# Reading a nanobody interface with a putative pre-16S rRNA nuclease

The target is a putative pre-16S rRNA nuclease from bacteria: MQEYSRLVGIDVGIKRIGIAQTDLLKTFSSPVGTYSPEQVFARLEGIVSESKVQAFIVGWPLQPDGSEGDTATMVQSFIDRLSATFPTIPIHKVDERYSSNEAMGLMIDAGLKRKKRKQKESVDRIAAAIILQRYLEENHS

The starting binder is a nanobody (VHH) of 115 residues: QLQLVESGGGLVQAGGSMRLSCAASRNIIKFGMGWHRQAPGKQRELVAKIGGRIPKYADSVKGRFTISRDNTKNTVYLQMNSLKVEDTAVYYCYASSMDENTLYWGQGTQVTVSS

In silico complex, binder last:
Amino acid sequence: MQEYSRLVGIDVGIKRIGIAQTDLLKTFSSPVGTYSPEQVFARLEGIVSESKVQAFIVGWPLQPDGSEGDTATMVQSFIDRLSATFPTIPIHKVDERYSSNEAMGLMIDAGLKRKKRKQKESVDRIAAAIILQRYLEENHS
Amino acid sequence: QLQLVESGGGLVQAGGSMRLSCAASRNIIKFGMGWHRQAPGKQRELVAKIGGRIPKYADSVKGRFTISRDNTKNTVYLQMNSLKVEDTAVYYCYASSMDENTLYWGQGTQVTVSS
Repeated sequence: MQEYSRLVGIDVGIKRIGIAQTDLLKTFSSPVGTYSPEQVFARLEGIVSESKVQAFIVGWPLQPDGSEGDTATMVQSFIDRLSATFPTIPIHKVDERYSSNEAMGLMIDAGLKRKKRKQKESVDRIAAAIILQRYLEENHS
Repeated sequence: QLQLVESGGGLVQAGGSMRLSCAASRNIIKFGMGWHRQAPGKQRELVAKIGGRIPKYADSVKGRFTISRDNTKNTVYLQMNSLKVEDTAVYYCYASSMDENTLYWGQGTQVTVSS
């Protein structure tokens, strides 16, 4: 039996960490915000306290050819801390490679205006939501 | 604050087709939409959902059912083909909002598939 719960998507960067979440029936994902490494765990603790979180979905840095990217050690360090902070919540790694069409489609679904959809900063702000949406598309639950 | 009204249910012979509609009382562009069903004595289960452009289906209905949405009409549809007796259930439309921490459900429409 599946309980009503959210998935939380995380895009780990050197200076900025993106957070997204799903609705309670995991129909689609939406951005929550972008946080510094110093602020992100406080925000995650808030999210977990406010609703049931089924799992964290963390983008894993792969190159276009499928090899691991340069930041894999940094992302693993984040995952280790995430696991220590929330030991009862599973963590899933997902391929973070995505196309411009995927990003454009997600921004349209989130209701962003046409001008904002074309800005590079808008794509960066939805990276966690793209990661999470891909996870949803790969799962039938 | 959001009202959902299902229509299109009824009695159909196995192998037949039926189209359900779910009309929303206001704009649904910011909502994820979907259908669940509940057969007598069973728990409510997912049938189909659509949040973005790619719909998702329960394995039991893949290839037979199609969900679609028309945001200009604030309506979501469920086309049901090749119906089986096992598809007999009350079908519920839902809407989910990321801006609101709330799920909205319709009151349901009965689909009965006779052999």

The site centres on target residues Q21 to S30, where two strand segments flank a loop carrying acidic D23 and hydrophobic L24, L25 and F28. Around it lie the target's Y4, R6 and H140 in loops, and E50, D109 and E137 in helices. Numbering runs sequentially along each chain and follows no antibody scheme.

Every structure here, and every gain, loss or tie in binding, is a computational estimate rather than a measurement. Each mutant is compared with the parent sequence, meaning the best design so far, and all substitutions are in the binder.

## N101→G

What happens when CDR3 gives up an asparagine side chain? Computed binding stays about level with N101→G, so the parent sequence stands. Neither version can be placed reliably on the target, which leaves no contacts to interpret.

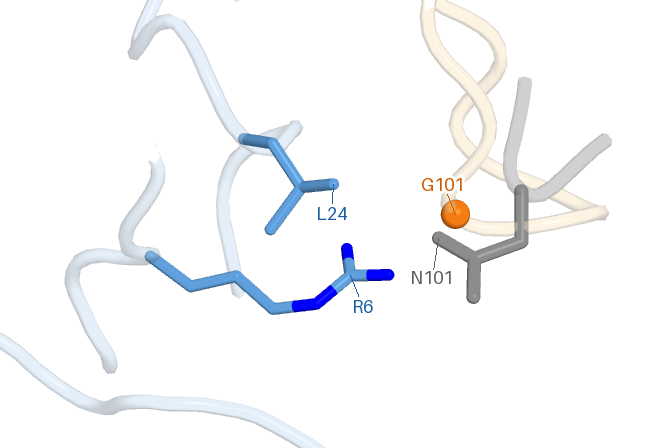
N101→G near target R6 and L24, with the old side chain in gray, the new residue in orange and the target's residues in blue. In every panel, a dashed line is a polar contact in that particular model; only those that persist from model to model count as bonds in the text.

## L103→W

How does a broad aromatic ring compare with leucine further along CDR3? L103→W is predicted to diminish binding. Tryptophan may be too bulky, but with both binding modes uncertain, that is only a guess.

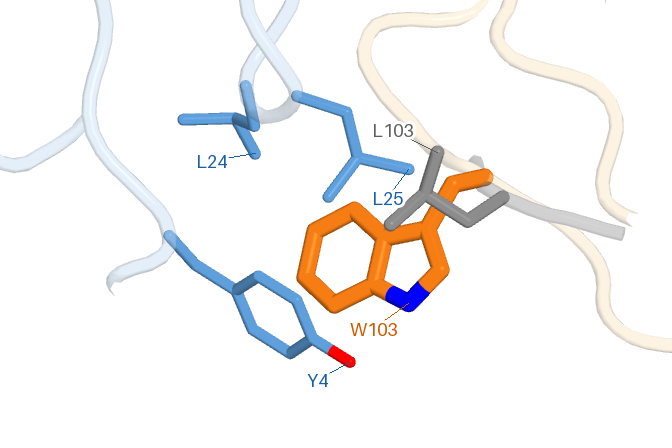
L103→W beside target Y4, L24 and L25.

## G51→P + S96→H

What if CDR2 takes a proline while CDR3 takes a histidine? G51→P + S96→H is disfavored by the calculation. Proline restricts the backbone and histidine needs more room than serine, but there is no dependable structure, before or after, to show which matters.

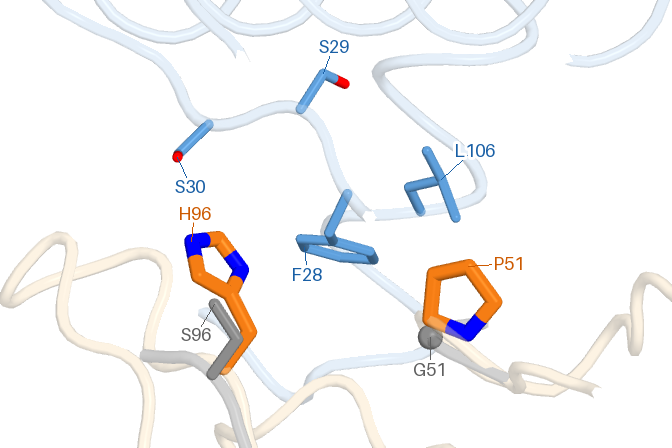
G51→P + S96→H, with target F28, S29, S30 and L106.

## K56→F

How does CDR2 respond to trading a positive charge for an aromatic ring? K56→F is predicted to boost binding and joins the parent sequence. The binder, previously without a settled position, now docks convincingly, with F56 against target H140. A flat, nonpolar ring plausibly suits that histidine better than a flexible, charged lysine does.

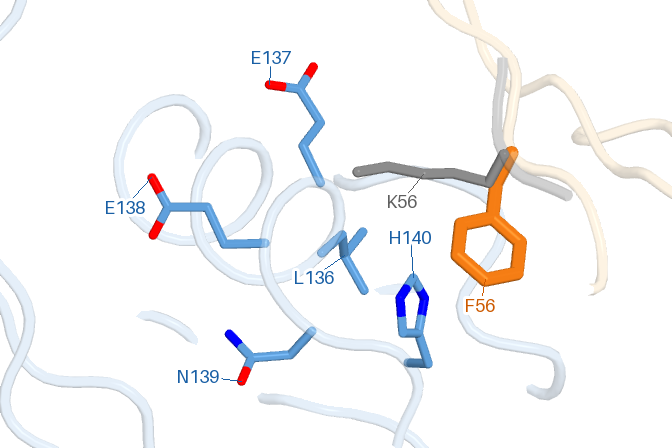
K56→F with the target stretch from L136 to H140.

## G51→I

Is there a place for isoleucine at CDR2 position 51? Computed binding goes down sharply with G51→I. The glycine only grazes target T27 and F28, and the mutant loses its well-defined placement. This spot probably needs either the small size or the backbone freedom of glycine, which would also fit the earlier proline-containing mutant.

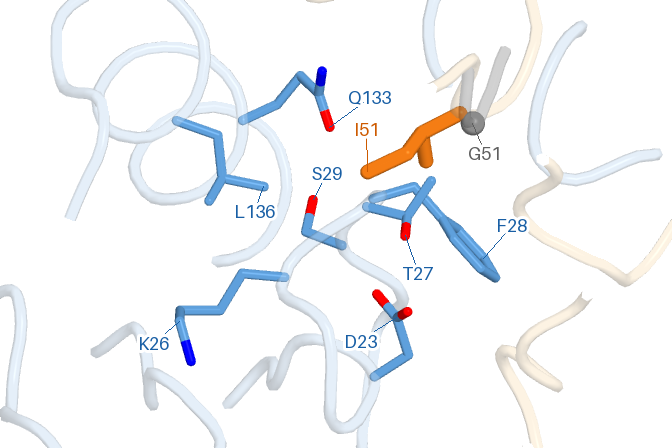
G51→I among target residues including T27, F28 and S29.

## F31→Y + G32→L

What comes of enlarging two neighbours in CDR1? The modelled interaction gets much weaker with F31→Y + G32→L. In the parent sequence, F31 brushes target F28 and G32 lightly meets T27 and F28, whereas the mutant has no trustworthy docking. Leucine adds far more bulk than a hydroxyl does, but this pair alone cannot assign the blame.

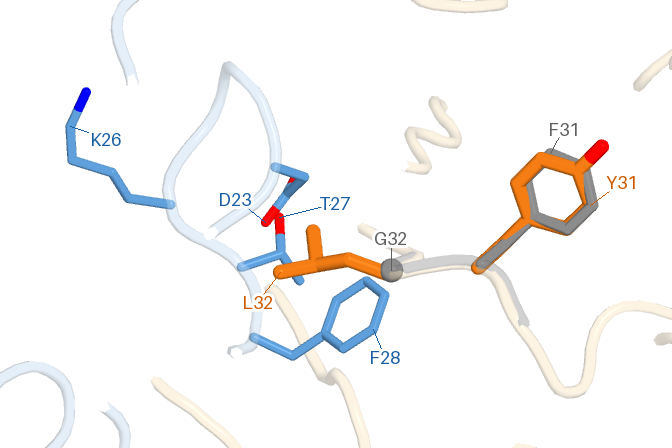
F31→Y + G32→L near target D23, K26, T27 and F28.

## S96→H

How does histidine at position 96 fare on its own? S96→H is strongly disfavored by the calculation. Serine sits against target D23 and hydrogen-bonds to it, and with histidine the arrangement of the complex becomes uncertain. Histidine can donate a hydrogen bond too, so the likely problem is fitting a ring where a small hydroxyl sits.

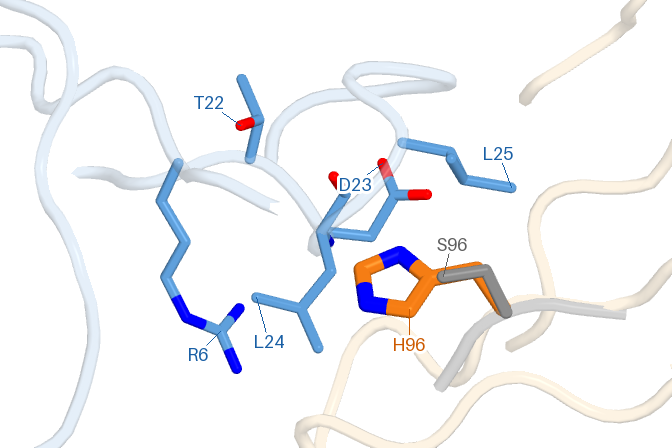
S96→H with target R6 and T22 through L25.

## L103→G

What follows from removing the side chain at position 103? L103→G makes the modelled interaction weaker. Leucine rests on target Y4 and L25, while the glycine mutant cannot be positioned with confidence. Losing nonpolar cover over these residues is a reasonable explanation, and a floppier CDR3 may contribute.

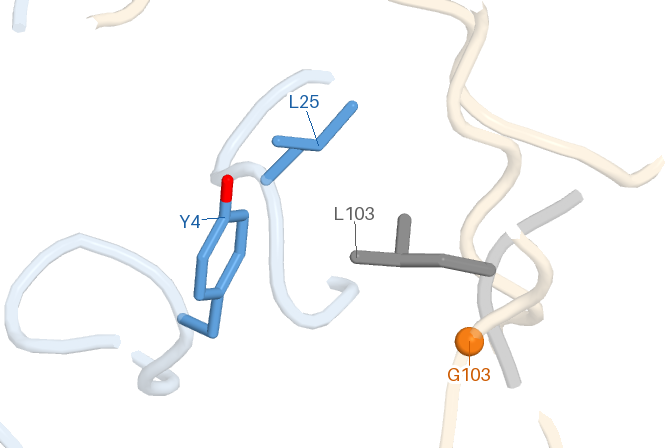
L103→G beside target Y4 and L25.

## R53→G + N101→S

What is the effect of trimming polar residues in both CDR2 and CDR3? R53→G + N101→S leaves computed binding essentially unchanged and is not carried forward. The salt bridge from R53 to target D109 disappears, as does a hydrogen bond from binder Q43 to the backbone of target M1. S101, like the asparagine, hydrogen-bonds to target R6.

A salt bridge can be worth little, because both charges give up water to form it. That may apply here, although the two substitutions could also offset each other.

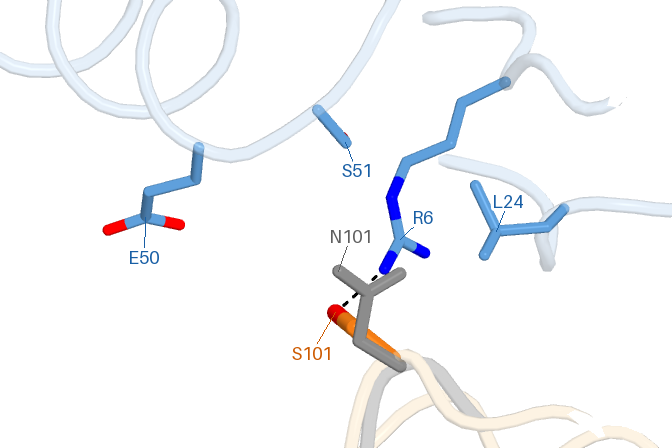
N101→S with target R6, L24, E50 and S51.

## G52→R

What does a long, charged side chain do in place of the glycine at CDR2 position 52? Computed binding goes up, and G52→R joins K56→F in the parent sequence. Glycine makes only glancing contact with target D109. Arginine lies against F28, D109, A110 and G111, and hydrogen-bonds to S30 and to the backbones of S29, D109 and A110.

Its reach and its several hydrogen-bond donors apparently let it bridge a target strand and a helix. Adjacent glycines can thus differ greatly in what they accept.

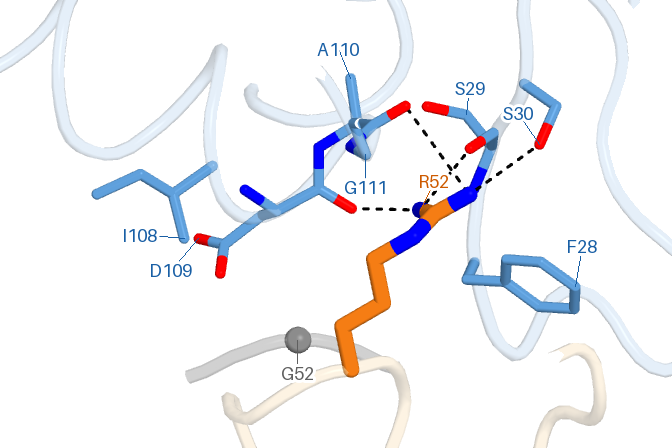
G52→R with target F28 through S30 and I108 through G111.

## K30→L

Does it matter whether CDR1 position 30 is charged or nonpolar? It does: K30→L is predicted to diminish binding. Both residues merely skim target F28, so the local contacts do not explain the result.

Elsewhere, binder R52 loses its hydrogen bond to the S29 backbone, and binder I54 and M98 lose their packing against target E137 and S29, respectively. Binder N101 gains a hydrogen bond to the backbone of target E50. Together, these changes suggest a shift in how the binder sits.

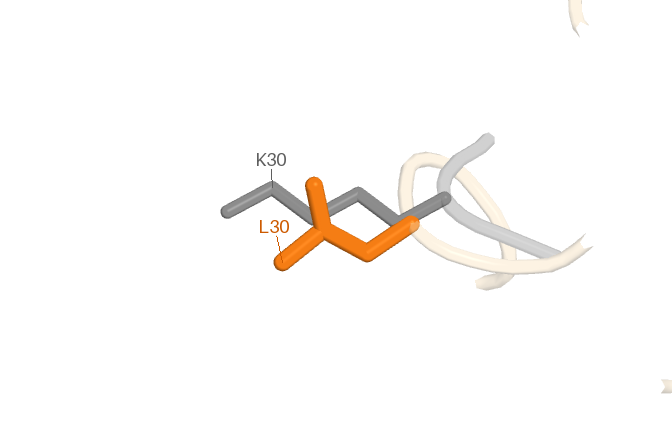
K30→L, with no target residue near enough to be drawn.

## R52→N + F56→W

What about a shorter polar residue at 52 together with a larger ring at 56? Computed binding goes down steeply with R52→N + F56→W. In the parent sequence, R52 spans target S30 and D109, while F56 now contacts L136, E137 and H140. The mutant has no credible placement. Asparagine may fall short, tryptophan may crowd its neighbours, or both.

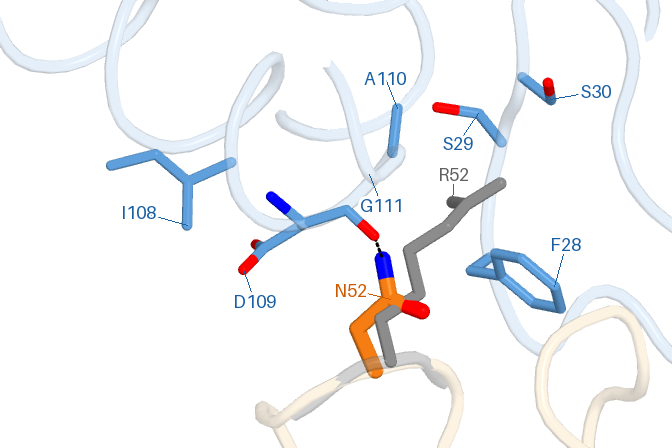
R52→N with target F28 through S30 and I108 through G111.

## K49→D

How does the design take a charge reversal in CDR2? K49→D is predicted to diminish binding greatly. Lysine hydrogen-bonds to the backbones of target L25 and K26 and leans on T27, but with aspartate the docking is unresolved. Backbone carbonyls need a donor, and a short, negative side chain presumably neither reaches nor satisfies them.

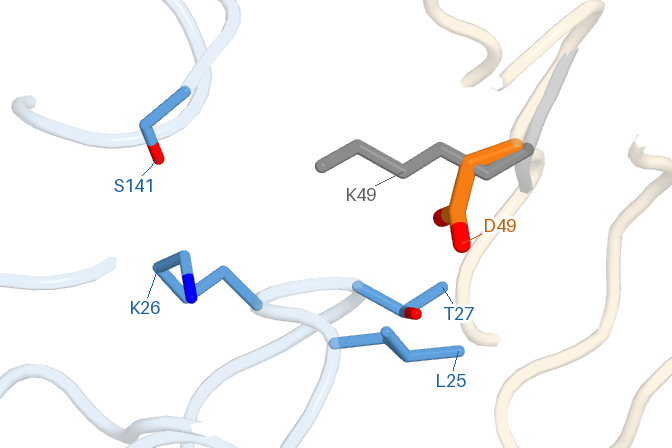
K49→D near target L25, K26, T27 and S141.

## M98→V + L103→I

What do two beta-branched residues do in CDR3? The modelled interaction gets stronger with M98→V + L103→I, and both enter the parent sequence. V98 keeps methionine's packing against target Q21, T22, D23, F28 and S30, gives up S29, and adds a backbone hydrogen bond to R6. I103 keeps target Y4 and L25 and adds L24.

Binder E100 also gains a backbone hydrogen bond to R6, and binder N101 bonds to the backbone of target E50. Branching close to the main chain may steady CDR3 in a suitable shape, though neither substitution can be credited alone.

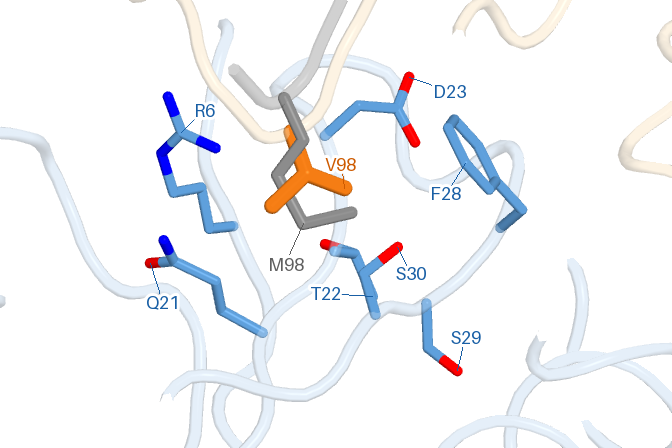
M98→V among target R6, Q21 through D23 and F28 through S30.

## F31→Y

What does tyrosine at position 31 do when G32 is left in place? The calculation is about indifferent to F31→Y, so the parent sequence keeps phenylalanine. Either ring only brushes target F28, and a new backbone hydrogen bond from binder V98 to target Q21 brings no clear benefit. This points to G32→L as the likelier problem in the earlier pair, although the parent sequence has since changed.

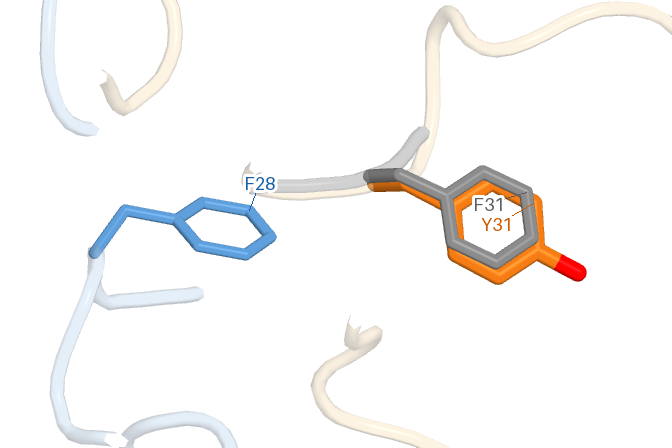
F31→Y beside target F28.

## S96→R

How does arginine compare with serine at position 96? S96→R makes the modelled interaction far weaker. The parent sequence has serine's close hydrogen bond to target D23, whereas the mutant yields no reliable complex. Arginine could pair with aspartate in principle, but its failure alongside that of histidine suggests that space matters more than charge here.

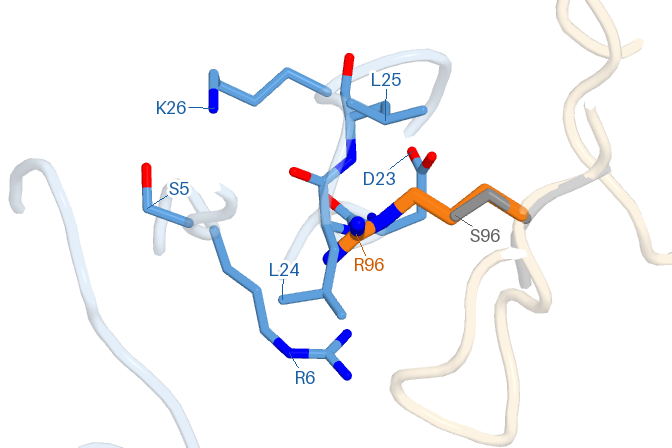
S96→R with target S5, R6 and D23 through K26.

## K56→F + G52→R + M98→V + L103→I

The best design of the series carries these four substitutions and is predicted to bind far better than the start: QLQLVESGGGLVQAGGSMRLSCAASRNIIKFGMGWHRQAPGKQRELVAKIGRRIPFYADSVKGRFTISRDNTKNTVYLQMNSLKVEDTAVYYCYASSVDENTIYWGQGTQVTVSS

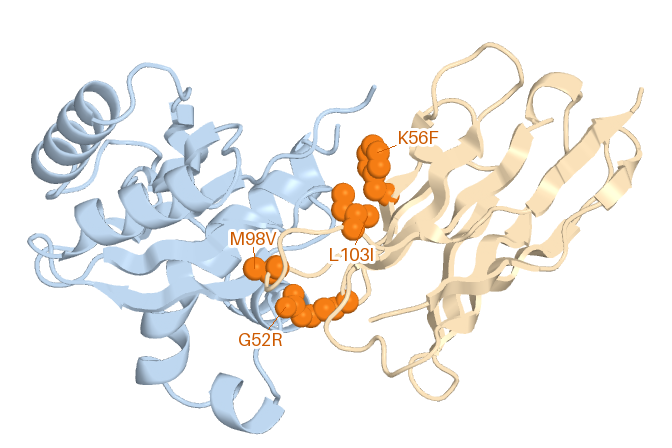
The whole complex, with the target pale blue, the binder pale orange and the side chains of R52, F56, V98 and I103 as orange spheres.

So what does this target want from a binder? In CDR3, the predictions favor a small hydrogen-bond donor at 96 facing target D23, and moderately sized, branched nonpolar residues at 98 and 103 against the central loop and its flanks. Binder Y94 and W105 also cover target L25, though neither is varied here, and polar N101 meets target R6.

In CDR2, they favor lysine at 49 for the target loop's backbone, arginine at 52 to span S30 and D109, and phenylalanine at 56 against H140. The salt bridge from binder R53 appears less important.

The predictions argue against large side chains at 51, 96 and probably 32, aspartate at 49, leucine at 30, and either extreme of size at 103.